The target is a CAAX prenyl protease 2/Lysostaphin resistance protein A-like domain-containing protein, possibly shown here as a single domain. It belongs to a family of membrane-embedded proteases. The binder is a nanobody, a single antibody domain that reaches its target mainly through three loops, CDR1, CDR2 and CDR3. All structures and all binding outcomes below come from computation; none is measured.

Target sequence: MIEKLKTYTSKLSFWWPIVLVPIWQELVFRYLPYRFIYLPIGKFWEVGLLSNIVFATLHWYIGKWFTIWAFLWGIILWWVMGRYGLIPAILLHSLVNVVDLRFGIRKLFRNKHGAEINGGL

Starting nanobody: QVKLQESGGGLVQPGGSLRLSCASSVPLSRFQRLGWYRQAPGKQRELVAGIDQYGDTVYADSVKGRFTISRDDAKNTVFLQMNSLTTEDTAVYYCNARETIGFFEKDYWGQGTQVTVSS

Predicted starting complex, target first:
């Protein structure tokens, strides 16, 4: 019993930044603005860039260079959402987070205060 | 070459109904957004109804409950069913289709069809 609980907790810690974070972030920052703001207004990039600024600034605690990194990927993810839909955007976001975790990309963007960069987008 | 051809406009009495059609020369699946706009004399063109590639719809507040947008992908045609028409609905109605090309959106427009609601 206890060994199964420890295994599930460890698996959840591994899957959190790869699966759960991309799902809710793409829902909030891509699907909802697309469905409820872009579709009525018709201004694709104006809506996407404003939503993406909010998305990117949530990464400021990691560092300004990672915030820029997140903004650049947010542009790509917004385009993917608009062209191909939510599921492809989630999958691409998960892939980016796997790469970030596997290769330590956050270490390249360490801020001046020495804060360690952890996780994905 | 993408061509959009509207039909179904005309003169109708208040309370009447019209069904606008927009035939596309290419499959509708090419477009991420389809819609109907209208422009009354001296006014700006406004969105009346839109439908996206997933079937989600949007309507102007002034037409909600009276107008219905639909698409028939087998016939490459977009429809606007207009019920309970009033004189305020008098305008030229334009079909619009929007395609994503790279990072840009390209809009295609029909020539427009006149809808006149008059006693």
């Amino acid at each position: 019993m206890i060994e199964k609980l420890k295994t599930y907790t460890s698996k959840l810690s591994f899957w959190w930044p790869i699966v759960l974070v991309p799902i809710w972030q793409e829902l909030v920052f891509r699907y909802l603005p697309y469905r409820f703001i872009y579709l009525p207004i018709g201004k694709f990039w104006e809506v996407g860039l404003l939503s993406n600024i909010v998305f990117a600034t949530l990464h400021w605690y990691i560092g300004k260079w990672f915030t820029i990194w997140a903004f650049l990927w947010g542009i790509i993810l917004w385009w993917v959402m608009g062209r191909y839909g939510l599921i492809p955007a989630i999958l691409l976001h998960s892939l980016v987070n796997v790469v970030d975790l596997r290769f330590g990309i956050r270490k390249l963007f360490r801020n001046k205060h020495g804060a360690e960069i952890n996780g994905g987008l | 070459q993408v061509k959009l051809q509207e039909s179904g406009g005309g003169l109708v009495q208040p309370g009447g109904s019209l069904r606008l059609s927009c035939a596309s020369s290419v499959p509708l699946s090419r477009f991420q957004r389809l819609g109907w706009y209208r422009q009354a004399p001296g006014k700006q063109r406004e969105l009346v109804a839109g439908i996206d590639q997933y079937g989600d719809t949007v309507y102007a507040d002034s037409v909600k409950g009276r107008f219905t947008i639909s698409r028939d992908d087998a016939k490459n045609t977009v429809f606007l069913q207009m019920n309970s028409l009033t004189t305020e609905d008098t305008a030229v109605y334009y079909c619009n289709a929007r395609e994503t090309i790279g990072f840009f959106e390209k809009d295609y427009w029909g020539q427009g069809t006149q809808v006149t609601v008059s006693s």

Residues are numbered sequentially along each chain as shown, not by an antibody scheme.

The site on the target has two neighbouring parts. The first runs from Y31 to W45: a helix carrying Y34, R35 and Y38, a loop from L39 to K43, then F44 and W45. The second is the short stretch from M81 to G85, with W79 close by. The surface therefore mixes aromatic rings, two arginines (R35 and R83), a greasy patch at L39 and P40, and exposed backbone that can hydrogen-bond.

In the starting model, CDR1 meets target Y38, L39 and R83. CDR2 covers L39, P40, R35 and the G82 to G85 backbone. CDR3 reaches Y38, G42, F44, W45 and W79. Each candidate below is compared with the working design, meaning the best one so far.

## R to L at position 98

Is R to L at position 98, in CDR3, a gain-of-affinity substitution?

Prediction: No, it reduces affinity, and the working design stays as it is. Binder R98 starts out hydrogen-bonded to the side chain of target Y38 and to the backbone of G42. The model does not place L98 reliably, so its new contacts cannot be read. A likely reason for the loss is that leucine's side chain is purely hydrophobic and cannot replace those hydrogen bonds.

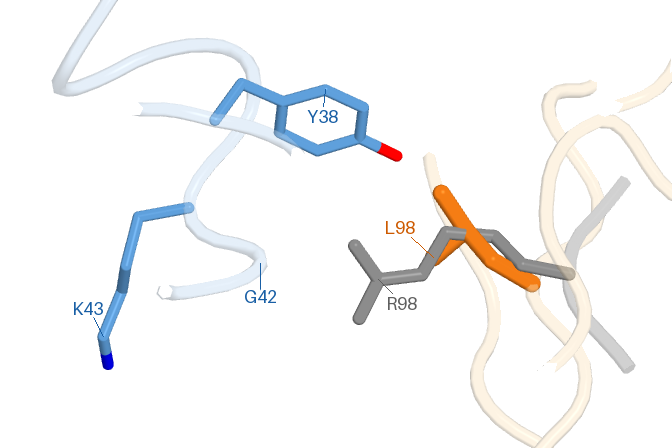
Close-up of R98L, with the old side chain in gray, the new one in orange and target residues Y38, G42 and K43 in blue. Throughout, dashed lines are the polar contacts of just the one model drawn; only those that persist from model to model count as bonds in the text.

## Y to W at 54, D to P at 56, R to M at 98

Does combining three mutations, Y to W at position 54 and D to P at position 56 in CDR2 with R to M at position 98 in CDR3, leave binding unchanged?

Prediction: No, binding goes down, and none of the three is carried forward. Before the change, binder Y54 lies against target G85 and bonds to its backbone, D56 forms a salt bridge with target R35, and R98 bonds to Y38 and the G42 backbone. None of the replacements is placed with confidence. Proline and methionine carry no charge, so losing D56 and R98 may contribute, but the candidate cannot say which mutation matters most.

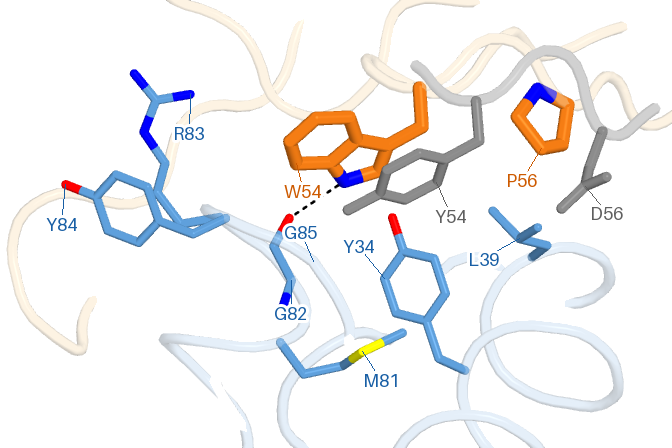
Close-up of Y54W and D56P, with target residues including Y34, L39, G82, R83 and G85.

## D to V at position 52

Might D to V at position 52, in CDR2, make this nanobody a weaker binder of the target?

Prediction: Not weaker, just about equivalent, so the working design keeps D52. The aspartate rests against target L39; the valine touches both L39 and Y34. Elsewhere, the binder's S29 backbone gains a hydrogen bond to target R83, while the side chains of Q53, Y54 and R98 lose bonds to G82, G85 and Y38 respectively. A plausible reading is that the added hydrophobic contact and the lost polar ones roughly cancel.

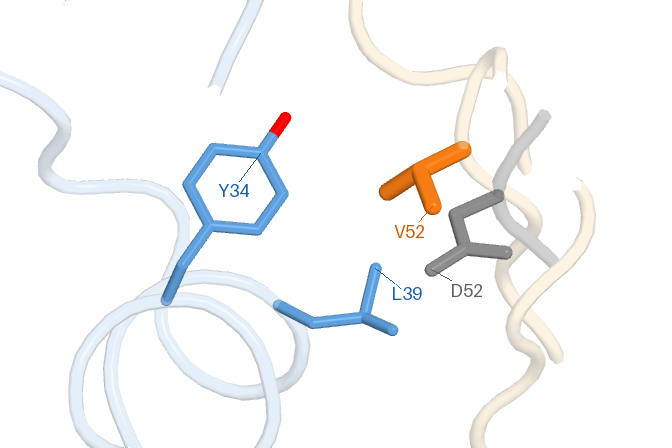
Close-up of D52V beside target residues Y34 and L39.

## Q to V at 53, Y to N at 54, I to R at 101

Does the candidate with Q to V at position 53, Y to N at position 54 and I to R at position 101 bind the target more tightly than the working design does?

Prediction: Yes, more tightly, and all three mutations are carried forward. In CDR2, Q53 gives up its hydrogen bond to the backbone of target G82 and V53 instead lies against R83. Y54 loses its contacts with G85, while the smaller N54 bonds to the G82 backbone. In CDR3, position 101 has no steady target contact before or after. The G82 bond thus passes from one binder residue to its neighbour, which may help, but the three changes arrive together and the gain cannot be assigned to any one.

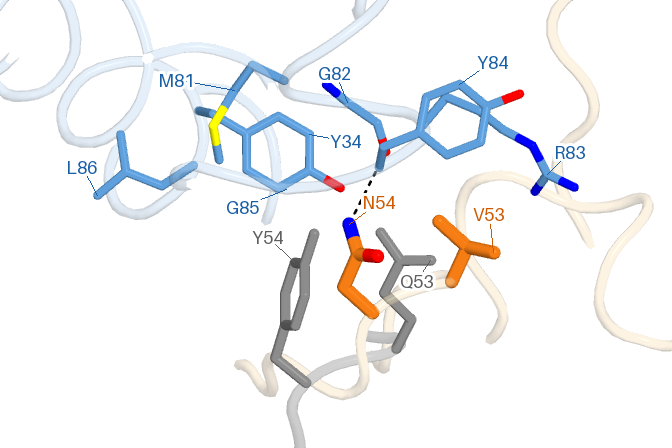
Close-up of Y54N and Q53V, with target residues including G82, R83, Y84 and G85.

## F to G at position 103

What happens to affinity for the target when F to G at position 103, in CDR3, is introduced into the working design?

Prediction: Affinity falls, and F103 stays. The phenylalanine lies against target W45. Glycine has no side chain to do this and keeps only a trace of the contact. The binder also loses D52's contact with L39 and a hydrogen bond from the G102 backbone to W45. The simplest inference is that an aromatic partner for W45 is missing.

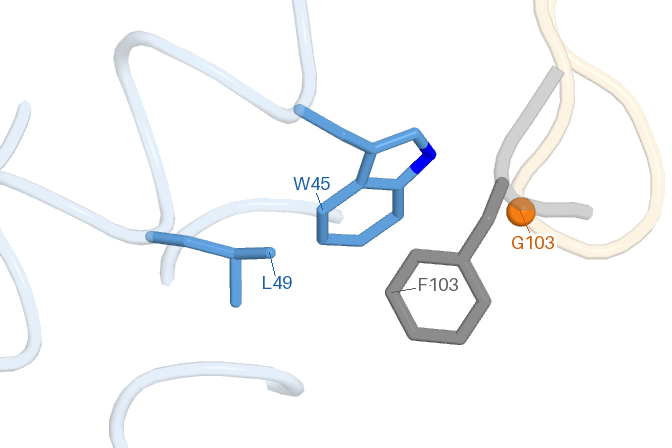
Close-up of F103G, with target residues W45 and L49.

## Q to P at position 32

Is Q to P at position 32, in CDR1, a gain-of-affinity substitution?

Prediction: No, it reduces affinity, so Q32 is retained. In this version of the working design the glutamine makes only light contact with target Y34, Y38, F44, G82 and R83. The proline is not placed reliably, and such slight starting contacts do little to explain the drop. Proline's rigid ring may disturb the loop, though the model does not show this.

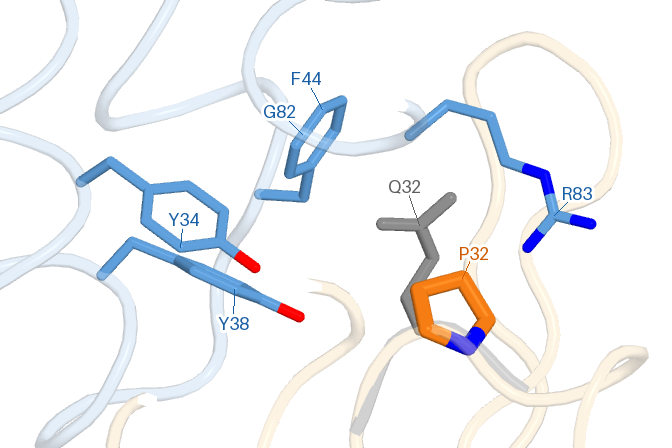
Close-up of Q32P, laid onto the earlier design's pose, with target residues Y34, Y38, F44, G82 and R83.

## T to V at position 100

Does T to V at position 100, in CDR3, leave binding unchanged?

Prediction: No, binding goes up, and V100 joins the working design. Threonine and valine both rest against target F44, so the direct contact is much the same. Valine is the less polar of the two, which probably suits an aromatic neighbour better. Around it, binder Q32 gains a hydrogen bond and contact with Y38, and E105 bonds to the W45 backbone, while S29 and N54 lose bonds to R83 and G82.

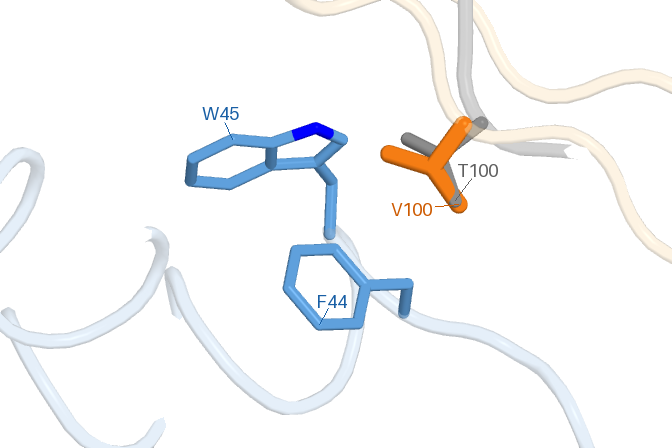
Close-up of T100V, with target residues F44 and W45.

## F to V at position 103

Could F to V at position 103 make this nanobody a weaker binder of the target?

Prediction: Yes, a weaker binder, and F103 remains. The phenylalanine now lies against both target W45 and I75; valine keeps only a faint contact with W45. Valine is still hydrophobic, so the likely shortfall is size and aromaticity. Binder Q32 also shifts, losing its side-chain bonds to Y34, Y38 and the G82 backbone while its own backbone bonds to Y34.

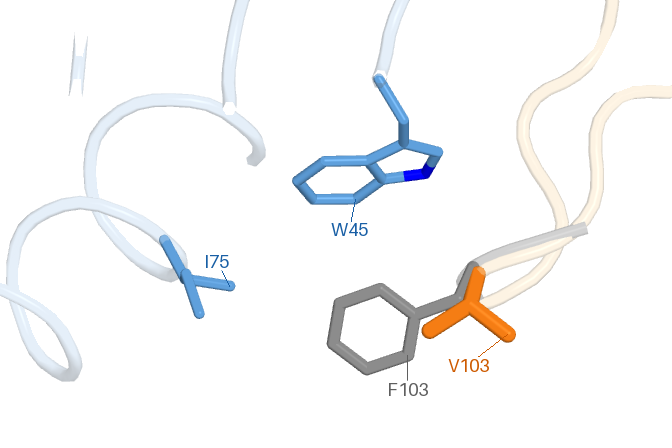
Close-up of F103V, with target residues W45 and I75.

## E to P at position 105

Does the candidate with E to P at position 105, in CDR3, bind the target more tightly than the working design does?

Prediction: No, far less tightly, and E105 is kept. The glutamate's side chain bonds to the backbone of target F44 and W45 and also lies against both residues. The proline cannot be placed with confidence. Its side chain has no group for hydrogen bonding, so losing those bonds is a reasonable explanation for at least part of this large drop.

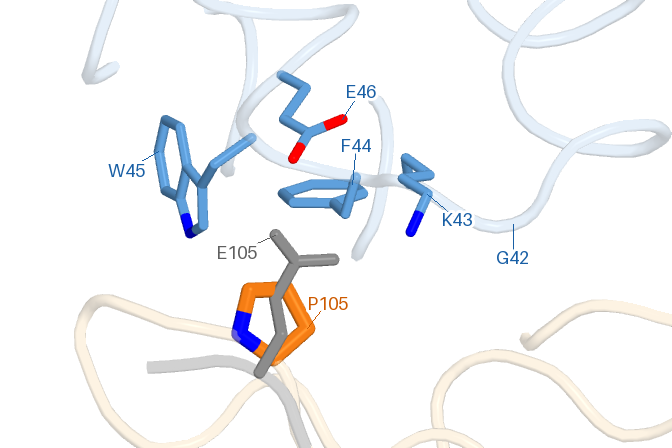
Close-up of E105P, laid onto the earlier design's pose, with target residues G42, K43, F44, W45 and E46.

## Q to R at position 32

What happens to affinity for the target when Q to R at position 32 is introduced?

Prediction: Affinity falls, and Q32 stays. By this stage the glutamine is well engaged: it hydrogen-bonds to target Y34, Y38 and the G82 backbone, and rests against Y38 and F44. The arginine touches F44 and G82 but makes none of those hydrogen bonds. Their loss is the likeliest reason; being polar is evidently not enough here.

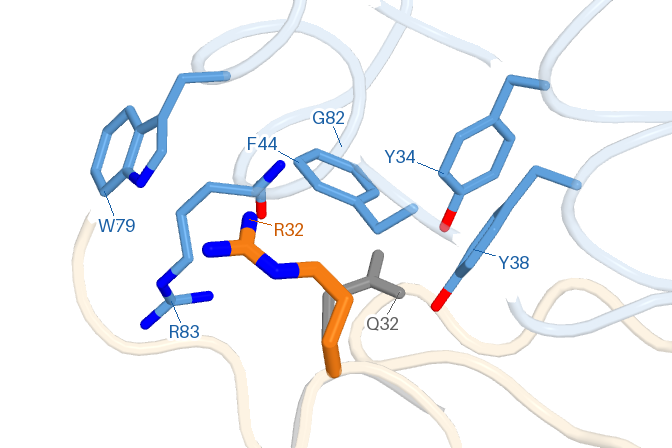
Close-up of Q32R, with target residues including Y34, Y38, F44, G82 and R83.

## F to Q at position 103

Is F to Q at position 103 a gain-of-affinity substitution?

Prediction: No, it reduces affinity by a large margin, and F103 is kept. The phenylalanine's contacts with target W45 and I75 shrink to a slight touch on W45. Glutamine is polar, probably a poor match for these hydrophobic neighbours. V100 gains contact with W45, but E105 loses its own contact there and Q32 loses its bond to Y38.

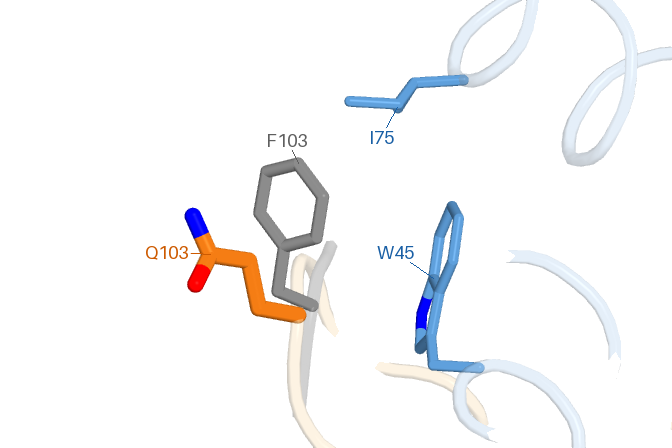
Close-up of F103Q, with target residues W45 and I75.

## D to L at position 56

Does D to L at position 56, in CDR2, leave binding unchanged?

Prediction: No, binding goes up, and L56 is carried forward. The starting salt bridge to target R35 is no longer present in the working design, where D56 only grazes L39. The leucine lies against Y34, R35 and L39. The gain probably comes from this broader hydrophobic contact. N54 also picks up a bond to the R83 backbone and contact with Y84, while the T57 backbone loses a bond to R35 and V58 leaves P40.

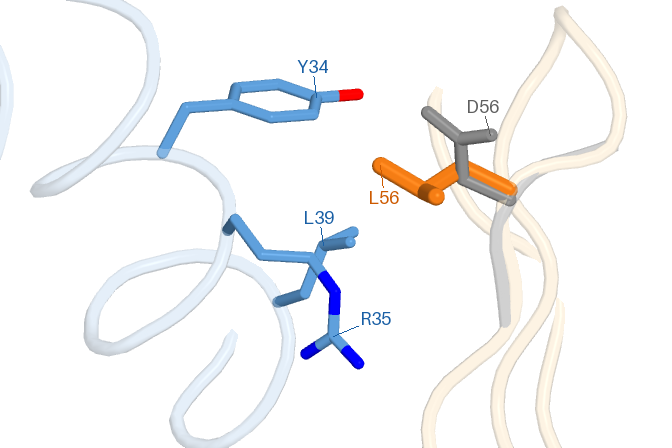
Close-up of D56L, with target residues Y34, R35 and L39.

## R to V at position 33

Might R to V at position 33, in CDR1, make this nanobody a weaker binder of the target?

Prediction: Not weaker; stronger, in fact, and V33 enters the working design. The arginine rests against target Y38 and L39 and bonds to the L39 backbone. The valine drops that bond but keeps both contacts. A small, uncharged side chain may simply suit this patch better than a charged one. Nearby, binder R98 trades its bond to the G42 backbone for one to the Y38 backbone, and N54 bonds to the G82 backbone.

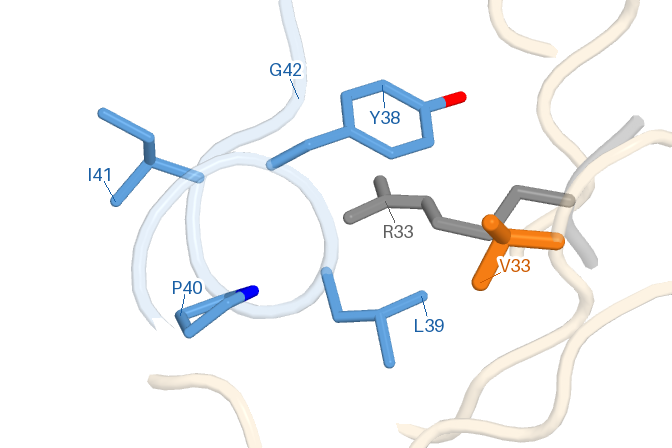
Close-up of R33V, with target residues Y38, L39, P40, I41 and G42.

## F to G at position 103, in the updated design

Does the candidate with F to G at position 103, now built on the updated working design, bind the target more tightly than that design does?

Prediction: No, about as tightly, and F103 is kept. As before, the phenylalanine's contact with target W45 all but disappears. This time V100 gains contact with W79, which may offset part of the loss. The same mutation is predicted to be harmful in the earlier design, so its cost depends on the surrounding residues, and the contacts do not fully explain the change.

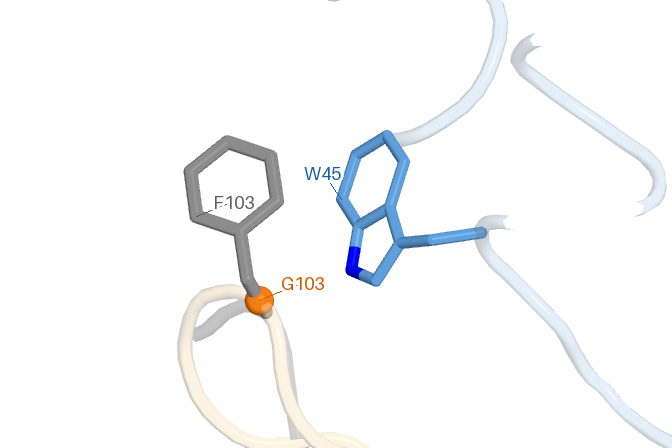
Close-up of F103G in the updated design, with target residue W45.

## R to M at position 98

What happens to affinity for the target when R to M at position 98 is introduced on its own?

Prediction: Affinity falls, and R98 stays. The arginine bonds to the backbone of target Y38 and L39 and lies against G42. Methionine gains contact with the Y38 side chain but cannot replace the hydrogen bonds, the likely reason for the drop. E105 also loses its bond to Y38, so the damage spreads beyond the mutated residue.

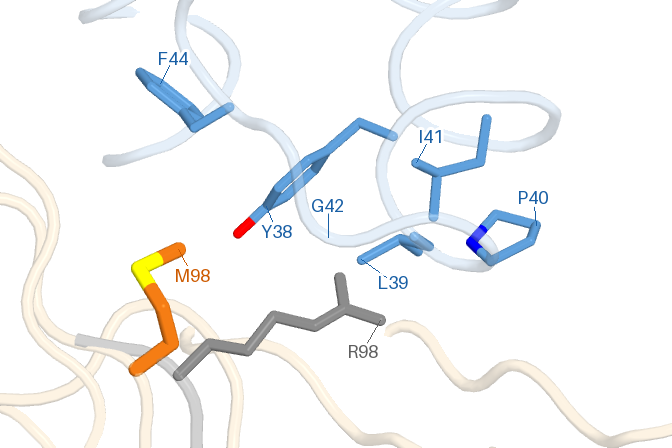
Close-up of R98M, with target residues including Y38, L39, G42 and F44.

## N to Y at position 54

Is N to Y at position 54, which restores the starting residue, a gain-of-affinity substitution?

Prediction: No, it reduces affinity, and N54 is kept. The asparagine bonds to the backbone of target G82 and R83 and rests against Y84. The tyrosine keeps all of these and adds contacts with Y84 and G85. By contact alone it should look better, so the interface does not explain the result. The one visible loss is V53's contact with R83.

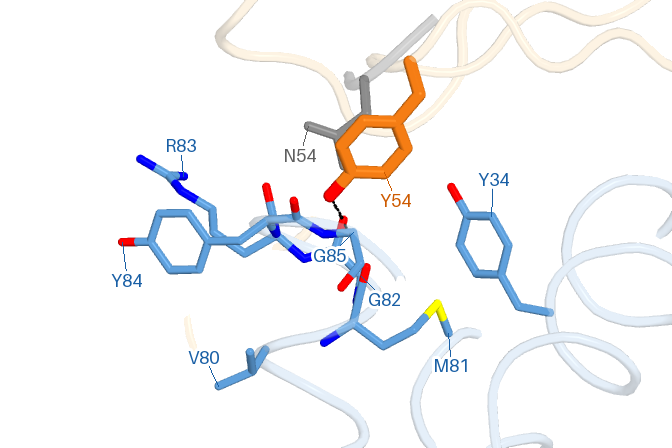
Close-up of N54Y, with target residues including G82, R83, Y84 and G85.

## T to Y at position 57

Does T to Y at position 57, in CDR2, leave binding unchanged?

Prediction: Yes, about unchanged, and T57 is retained. The contact here is a hydrogen bond from the binder's backbone to target R35, and it survives the mutation. Since neither side chain makes a listed contact, a neutral result is unsurprising.

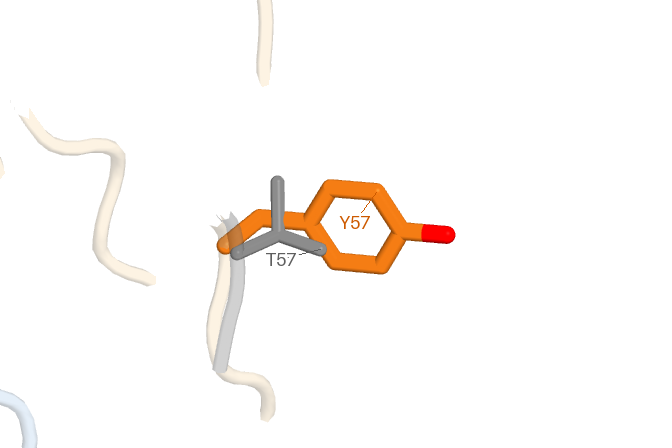
Close-up of T57Y, where no target residue is close enough to be drawn.

## F to Y at position 31

Could F to Y at position 31, in CDR1, make this nanobody a weaker binder of the target?

Prediction: Not weaker, just about equivalent, so F31 stays. Both side chains only brush target R83. R98 gains contact with Y38, and F103 with I75, yet the predicted ranking hardly moves. A residue at the edge of the interface probably has little influence on it.

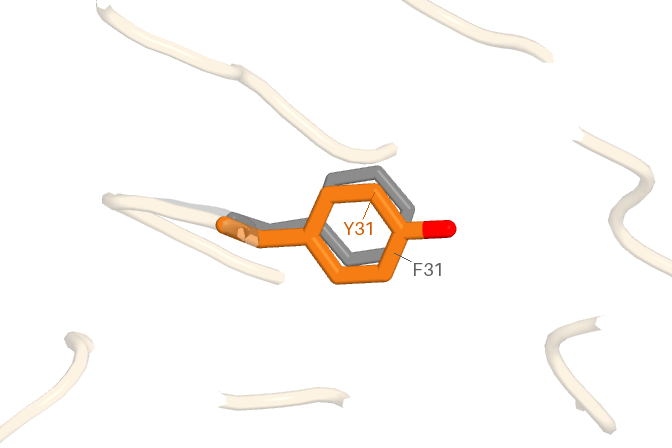
Close-up of F31Y, where no target residue is close enough to be drawn.

## The best design and what this target wants

The best design overall is the working design that gains R33V. It differs from the starting nanobody by R33V, Q53V, Y54N, D56L, T100V and I101R, and is predicted to bind far better than the start.

Final nanobody: QVKLQESGGGLVQPGGSLRLSCASSVPLSRFQVLGWYRQAPGKQRELVAGIDVNGLTVYADSVKGRFTISRDDAKNTVFLQMNSLTTEDTAVYYCNAREVRGFFEKDYWGQGTQVTVSS

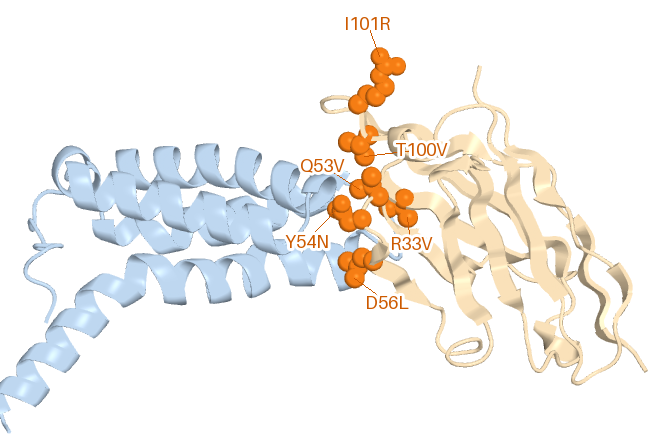
The whole final complex, with the target in pale blue, the binder in pale orange and the side chains that differ from the start as orange spheres.

The predictions favor hydrophobic side chains against the greasy part of the site. Valine at 33 sits on target Y38 and L39, leucine at 56 covers Y34, R35 and L39, and valine at 100 meets F44. Each of these mutations is tested alone and improves the predicted ranking.

They also favor keeping three polar side chains that hydrogen-bond to the target. Q32 reaches Y34 and the G82 backbone, and both proline and arginine do worse there. R98 holds the backbone of Y38 and L39, and leucine or methionine alone costs affinity. E105 bonds to Y38 and the K43 backbone in the final model, and proline there is strongly disfavored.

At 103, phenylalanine against W45 is the safest choice. Valine is predicted to be worse and glutamine far worse, while glycine is worse in one design and neutral in a later one.

At 54, asparagine is preferred to tyrosine in the later design, though the contacts do not say why. The separate contributions of V53 and R101 remain unknown, because they arrive together with N54. Position 52 tolerates valine in the starting design, and 31 and 57 tolerate tyrosine in the later one, so these look like places with room to vary.

What to avoid, on these predictions, is proline at 32 or 105, hydrophobic replacements for R98, and a polar side chain facing W45 from position 103. Counting contacts is not enough either: Y54 makes more of them than N54 and still ranks lower.